The target was thioredoxin from Galdieria.

Target sequence: MAITLTTAEDFEKVVLSESLVVVEFFAEWCSPCQKMEKFLEDLMKDSKYTDKKILFYRINVDTLPGIAKMVGIGAIPTFVCYRDNRKLDESVGASKSSLKKMLKKHM

Starting nanobody, numbered sequentially along the chain: QVQLVESGGGLVQAGDSLRLSCAASGLTSSIYVMGWFRQAPGREREFVASITKSGSTKYGTDSVKGRFAISRDNAKNTMYLQMNSLKPEDTAVYYCAAGVRLNDDVYKFYWGQGTQVTVSS

All structures and binding outcomes here were predicted from modeled complexes, not measured.

Trial 1 combined S50R, G99S, D104Q and Y107W. The binder's Ser50, in CDR2, had no steady contact. In CDR3, Gly99 grazed the target's Trp29, and Asp104 made a backbone hydrogen bond to target Lys35. Tyr107 lay against target Trp29, Cys30 and Pro32, hydrogen-bonded to Ser31 and paired backbones with Ile76. The predicted outcome for engagement of the target was a loss. No reliable pose emerged, and no single mutation could be blamed. The starting nanobody remained the working design.

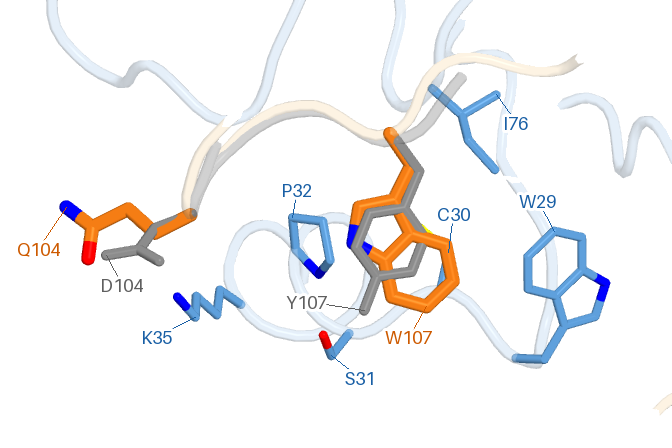
Y107W and D104Q near target Trp29, Pro32 and Lys35, with old side chains gray, new ones orange and target residues blue. In every panel, a dashed line is a polar contact in that particular model; some don't hold up in repeat predictions, and the text doesn't count them.

Trial 2 made D105L, Y107K, K108N and F109L, all in CDR3. Asp105 formed a salt bridge with target Lys35 and paired backbones with Ala94, while Lys108 brushed Gly74 and Ala75. Phe109 covered target Trp29, Val61 and the Ile73 to Ile76 loop, with a backbone bond to Gly74. According to the predictions, the set appeared to compromise binding severely. The variant had no dependable pose and was dropped. Removing two aromatic rings and a charge pair together may have cost too much.

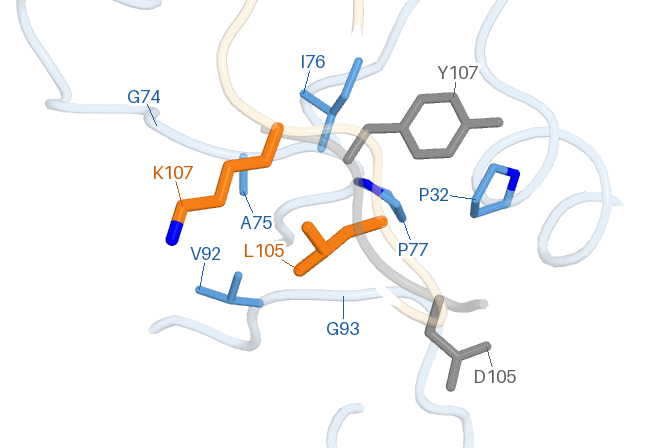
D105L and Y107K near target Pro32, Ile76 and Val92.

Trial 3 tested Y107K alone, replacing the ring that rested on target Trp29, Cys30 and Pro32. The modeled interaction was badly undermined, and Tyr107 stayed. The pose became uncertain, probably because a flexible, charged lysine was a poor cover for this largely nonpolar patch.

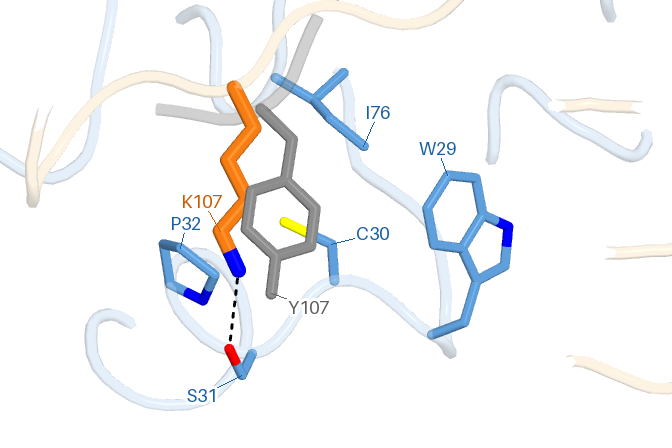
Y107K beside target Trp29, Cys30 and Pro32.

Trial 4 rewrote a stretch of CDR3 with D104M, D105Y, V106D and Y107T. Val106, between the Lys35-binding aspartates and the tyrosine, lightly touched target Pro32, Ala75, Ile76, Val92 and Gly93. Compared with the working design, the mutations produced much looser predicted binding and were discarded. No clear pose was found. A charge among nonpolar neighbors and the missing ring were both plausible causes.

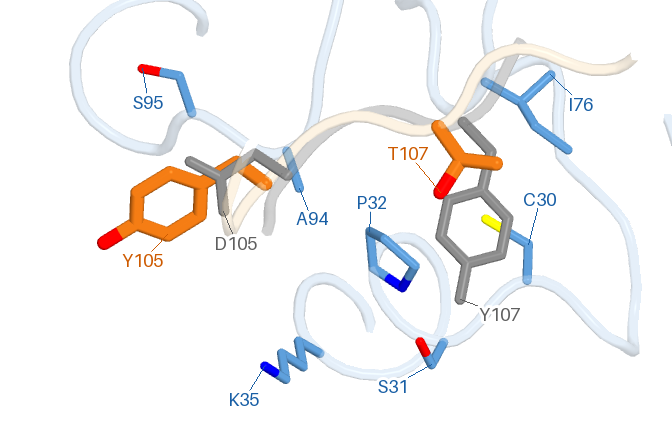
Y107T and D105Y near target Pro32, Lys35 and Ala94.

Trial 5 brought together K58V, D105R, Y107T and F109M. Lys58, in CDR2, only just reached target Glu28, while the other residues supplied the salt bridge and both CDR3 rings at the interface. The computed outcome was a loss, and the set was not kept. Arginine might have repelled target Lys35, but without a trustworthy pose its effect could not be separated from the others.

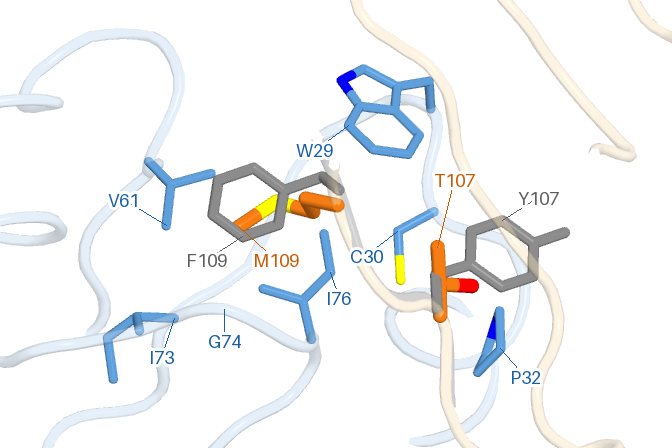
F109M and Y107T near target Trp29, Val61 and Ile76.

Trial 6 introduced G99V, where the binder's glycine had scarcely met target Trp29. In the model, the mutation appeared to boost binding, and it entered the working design. Val99 packed against Trp29, although framework Phe37 lost contact with target Asp62. A small side chain probably filled space beside the indole ring that glycine had left empty.

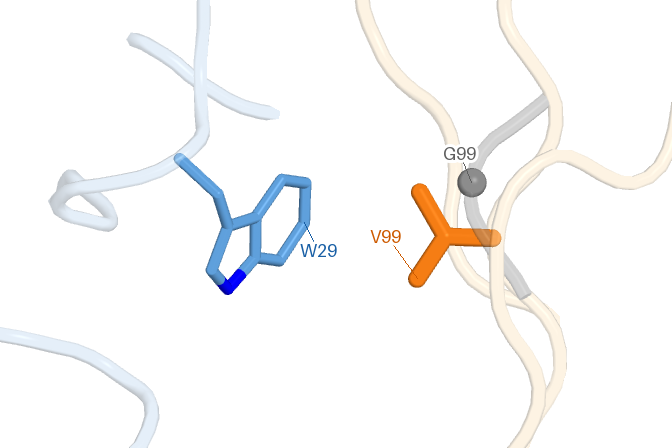
G99V beside target Trp29.

Trial 7 applied D105G, V106I, Y107R and F109H, altering the CDR3 residues that met target Lys35, the Trp29 patch and the loop around Ile76. The predicted interaction was greatly weakened, so the working design stood. The variant could not be placed reliably. More polar groups at both ring positions may have suited the nonpolar surface poorly.

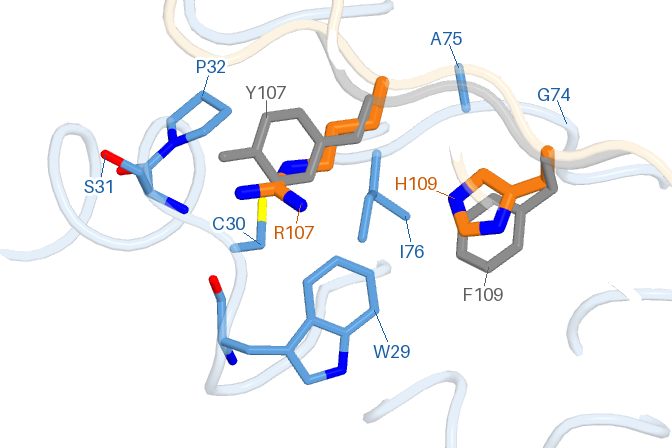
Y107R and F109H near target Trp29, Pro32 and Ile76, with the variant laid onto the earlier design's pose.

Trial 8 paired D104G with V106M. Asp104 had its backbone bond to target Lys35, and Val106 skimmed Pro32, Ala75, Ile76 and Gly93. Against the working design, the pair gave far looser computed binding and was rejected. The pose was unresolved, and such modest contacts did not explain the loss, though glycine might have made the loop too flexible.

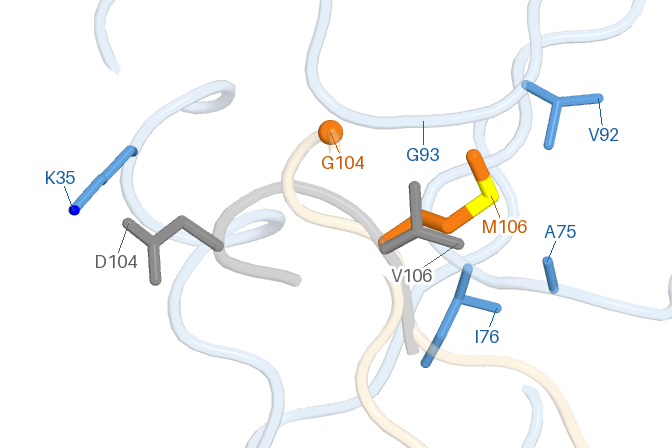
V106M and D104G near target Lys35, Ile76 and Val92.

Trial 9 made G35R in CDR1, where the glycine had no steady partner. The predicted outcome was essentially no change, and the mutation was not adopted. Arg35 formed a salt bridge with target Asp62, while the binder's Tyr107 lost contact with Cys30. The gain and loss may have offset each other, and exposed salt bridges often add little because both charges must shed water.

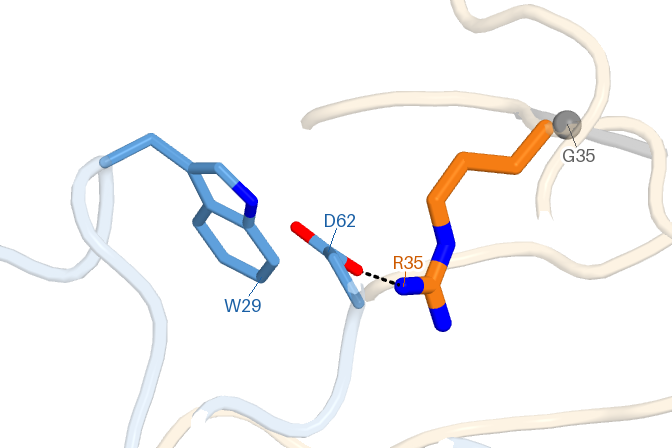
G35R near target Trp29 and Asp62.

Trial 10 tried F109T, replacing the ring that lay on target Trp29, Val61, Gly74 and Ile76. By the predictions, this appeared to compromise binding heavily, and Phe109 was retained. No convincing pose remained, suggesting that this version of the binder relied on packing that the shorter threonine could not supply.

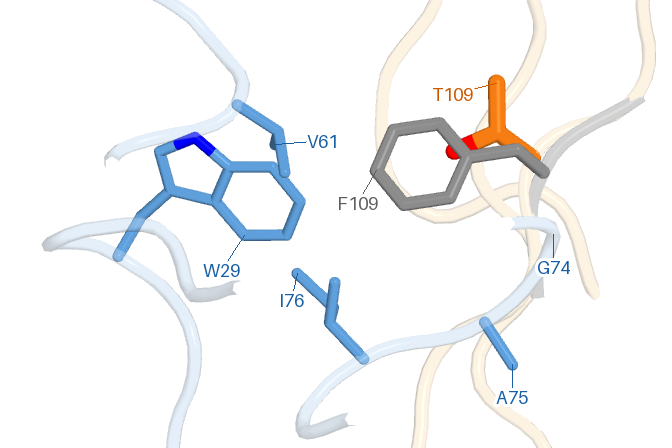
F109T near target Trp29, Val61 and Ile76, with the variant laid onto the earlier design's pose.

Trial 11 tested R101L, at a CDR3 arginine with no consistent target contact. The modeled interaction was severely undermined, and Arg101 stayed. The variant lacked a reliable pose, a result the contacts did not explain.

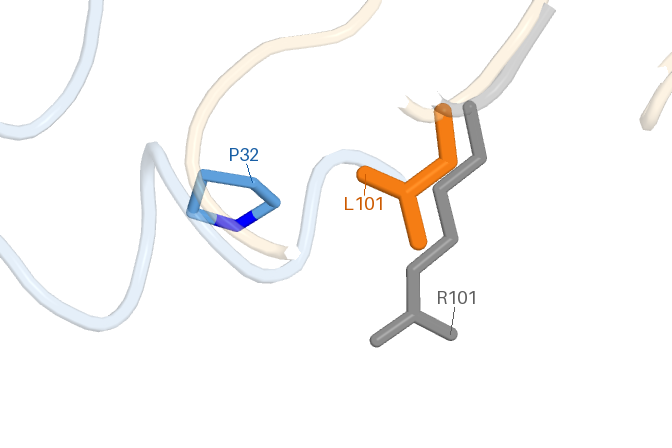
R101L near target Pro32.

Trial 12 combined Y32F, D104S, D105K and Y107A. Tyr32, in CDR1, leaned on target Trp29, as did Tyr107, and both aspartates engaged target Lys35. Relative to the working design, the set produced much weaker predicted binding and was set aside. No pose was settled. Charge reversal beside Lys35 and removal of the ring at 107 could each have contributed.

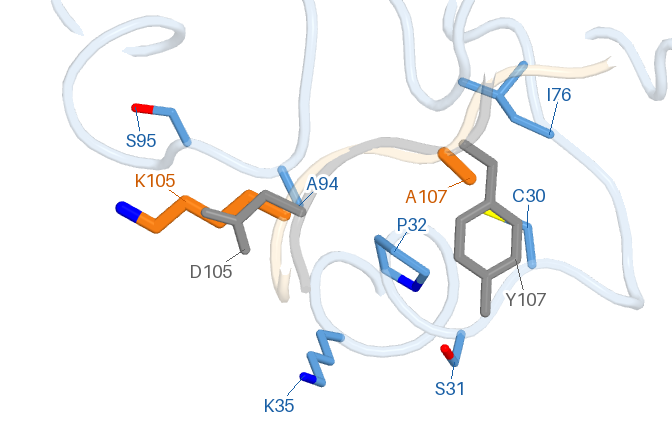
D105K and Y107A near target Pro32, Lys35 and Ala94.

Trial 13 isolated Y107R, again replacing the ring on target Trp29, Cys30 and Pro32. The computed outcome was a large loss, leaving the working design unchanged. As with lysine, there was no credible pose, which supported the inference that this patch disfavored a positive side chain.

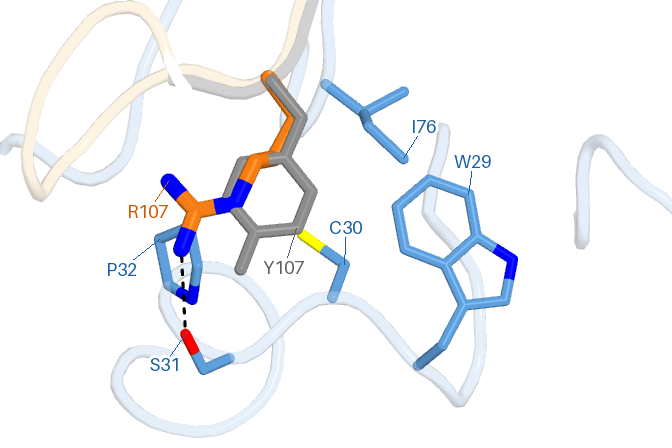
Y107R beside target Trp29, Cys30 and Pro32.

Trial 14 made Y32I, V106F, Y107F and F109N. The binder's three aromatic residues here all touched target Trp29, while Val106 sat loosely near Ile76. In the model, the mutations appeared to compromise binding greatly, and none was kept. The pose was doubtful. Losing two rings around Trp29 or crowding position 106 might have been responsible.

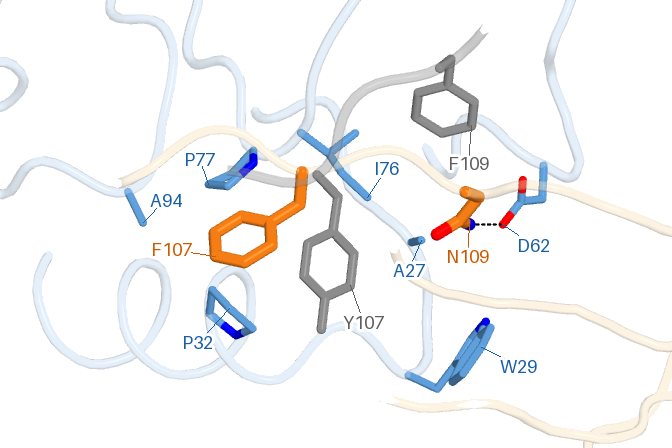
Y107F and F109N near target Trp29, Pro32 and Ile76.

Trial 15 combined G35R, V99S, V106L and Y107F. Gly35 had no steady contact, Val99 and Tyr107 rested on target Trp29, and Val106 made only glancing contacts. The predicted interaction was strongly reinforced, and all four mutations joined the working design. Arg35 formed its salt bridge with target Asp62, Ser99 still met Trp29, and Leu106 packed against Gly93. Phe107 preserved the tyrosine's packing and backbone bond, suggesting that the hydroxyl was dispensable. Elsewhere, framework Phe47 reached target Asp62, and Arg101 gained a hydrogen bond to Ser31 and contact with Pro32. The loops may have seated better as a whole, but no single mutation could be credited.

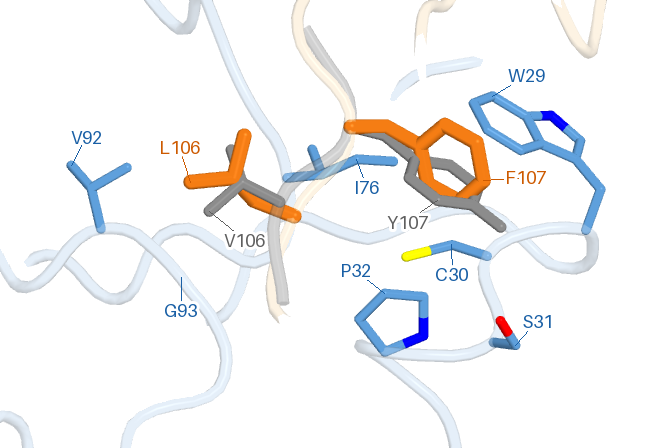
Y107F and V106L near target Trp29, Pro32 and Gly93.

Trial 16 applied Y32P, R35K, D105Y and F107I. The binder's Tyr32 and Phe107 touched target Trp29, while Arg35 and Asp105 formed salt bridges with target Asp62 and Lys35, respectively. Compared with the working design, the set produced far looser predicted binding and was dropped. Pro32 and Ile107 of the binder kept the old packing, and its Lys35 still paired with Asp62. Leu106 even gained contact with target Ala75 and Val92. However, Tyr105 lost the salt bridge, and binder Arg45, Phe47 and Lys58 lost their contacts with target Pro65, Asp62 and Glu28, respectively. The nanobody's body may have shifted while CDR3 stayed in place.

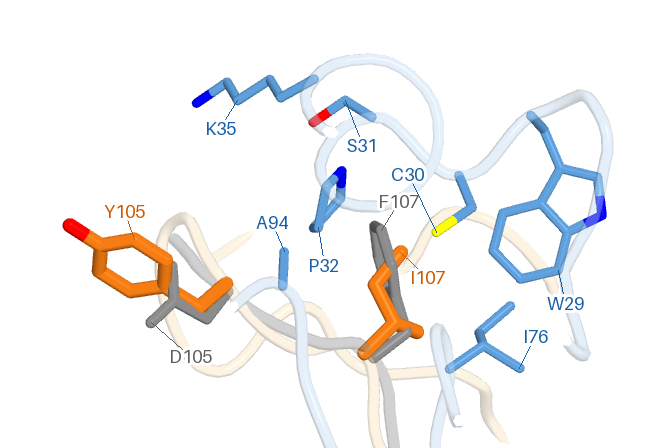
F107I and D105Y near target Trp29, Lys35 and Ala94.

Trial 17 introduced S99L, R101I, K108I and F109Q. Ser99 met target Trp29, Arg101 engaged Ser31 and Pro32, Lys108 grazed Gly74 and Ala75, and Phe109 spanned Trp29 to Ile76. The predicted outcome was a large loss, and the working design stood. With no dependable pose, crowding by Leu99 was only one possible cause.

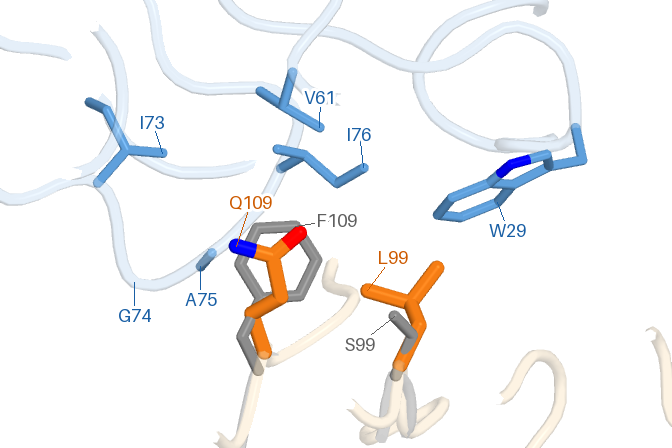
F109Q and S99L near target Trp29, Val61 and Ile76.

Trial 18 paired R101L with F109T. Arg101 bonded to target Ser31 and touched Pro32, while Phe109 covered Trp29, Val61, Gly74 and Ile76. According to the predictions, the pair appeared to boost binding, and both mutations were kept. Leu101 retained contact with Pro32, a suitably nonpolar partner. Thr109 kept only the backbone bond to Gly74, and Asp105 lost its salt bridge and its packing on Ala94. These contacts did not explain the gain. Each mutation alone had been predicted to do great harm in the earlier design, so their effect probably depended on each other or on the mutations from trial 15.

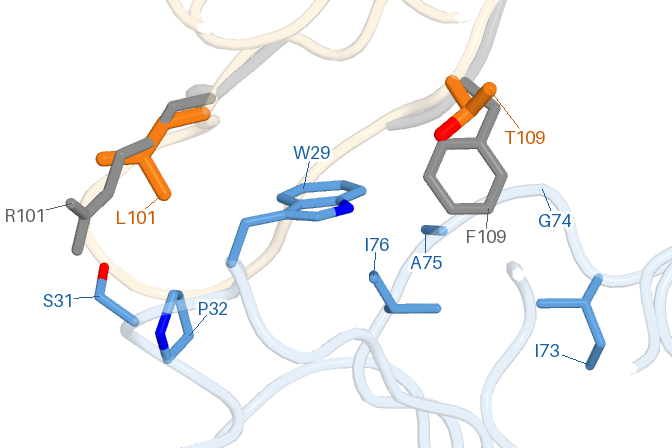
F109T and R101L near target Trp29, Pro32 and Gly74.

The best design carried G35R, G99S, R101L, V106L, Y107F and F109T. It had a confidently modeled interface and was predicted to bind far better than the starting nanobody.

Final sequence: QVQLVESGGGLVQAGDSLRLSCAASGLTSSIYVMRWFRQAPGREREFVASITKSGSTKYGTDSVKGRFAISRDNAKNTMYLQMNSLKPEDTAVYYCAASVLLNDDLFKTYWGQGTQVTVSS

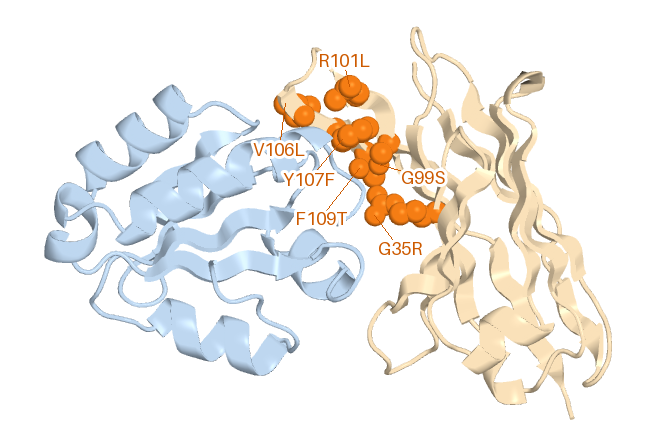
The whole final complex, with the target pale blue, the binder pale orange and side chains that differ from the start as orange spheres.

The predictions favored a binder that surrounded target Trp29, using Tyr32, Val33, Arg35, a small residue at 99 and phenylalanine or tyrosine at 107. That ring also covered target Cys30 and Pro32, and lysine or arginine in its place was strongly disfavored. Backbone hydrogen bonds from binder positions 105, 107 and 109 to target Ala94, Ile76 and Gly74 held CDR3 throughout the accepted designs. In the best design, leucines at 101 and 106 met target Pro32 and the Ala75 and Gly93 surface. Binder Arg35 and Lys58 paired with target Asp62 and Glu28, and framework Phe37, Arg45 and Phe47 rested on Pro65 and Asp62, although Arg45 lay near the like charge of Lys69.

The predictions also favored keeping Asp104 and Asp105, though these were only changed alongside other residues and the salt bridge to target Lys35 was ultimately dispensable. They cautioned against altering positions 101 or 109 in isolation, since Leu101 and Thr109 were favored only together, in a binder that had already gained other contacts.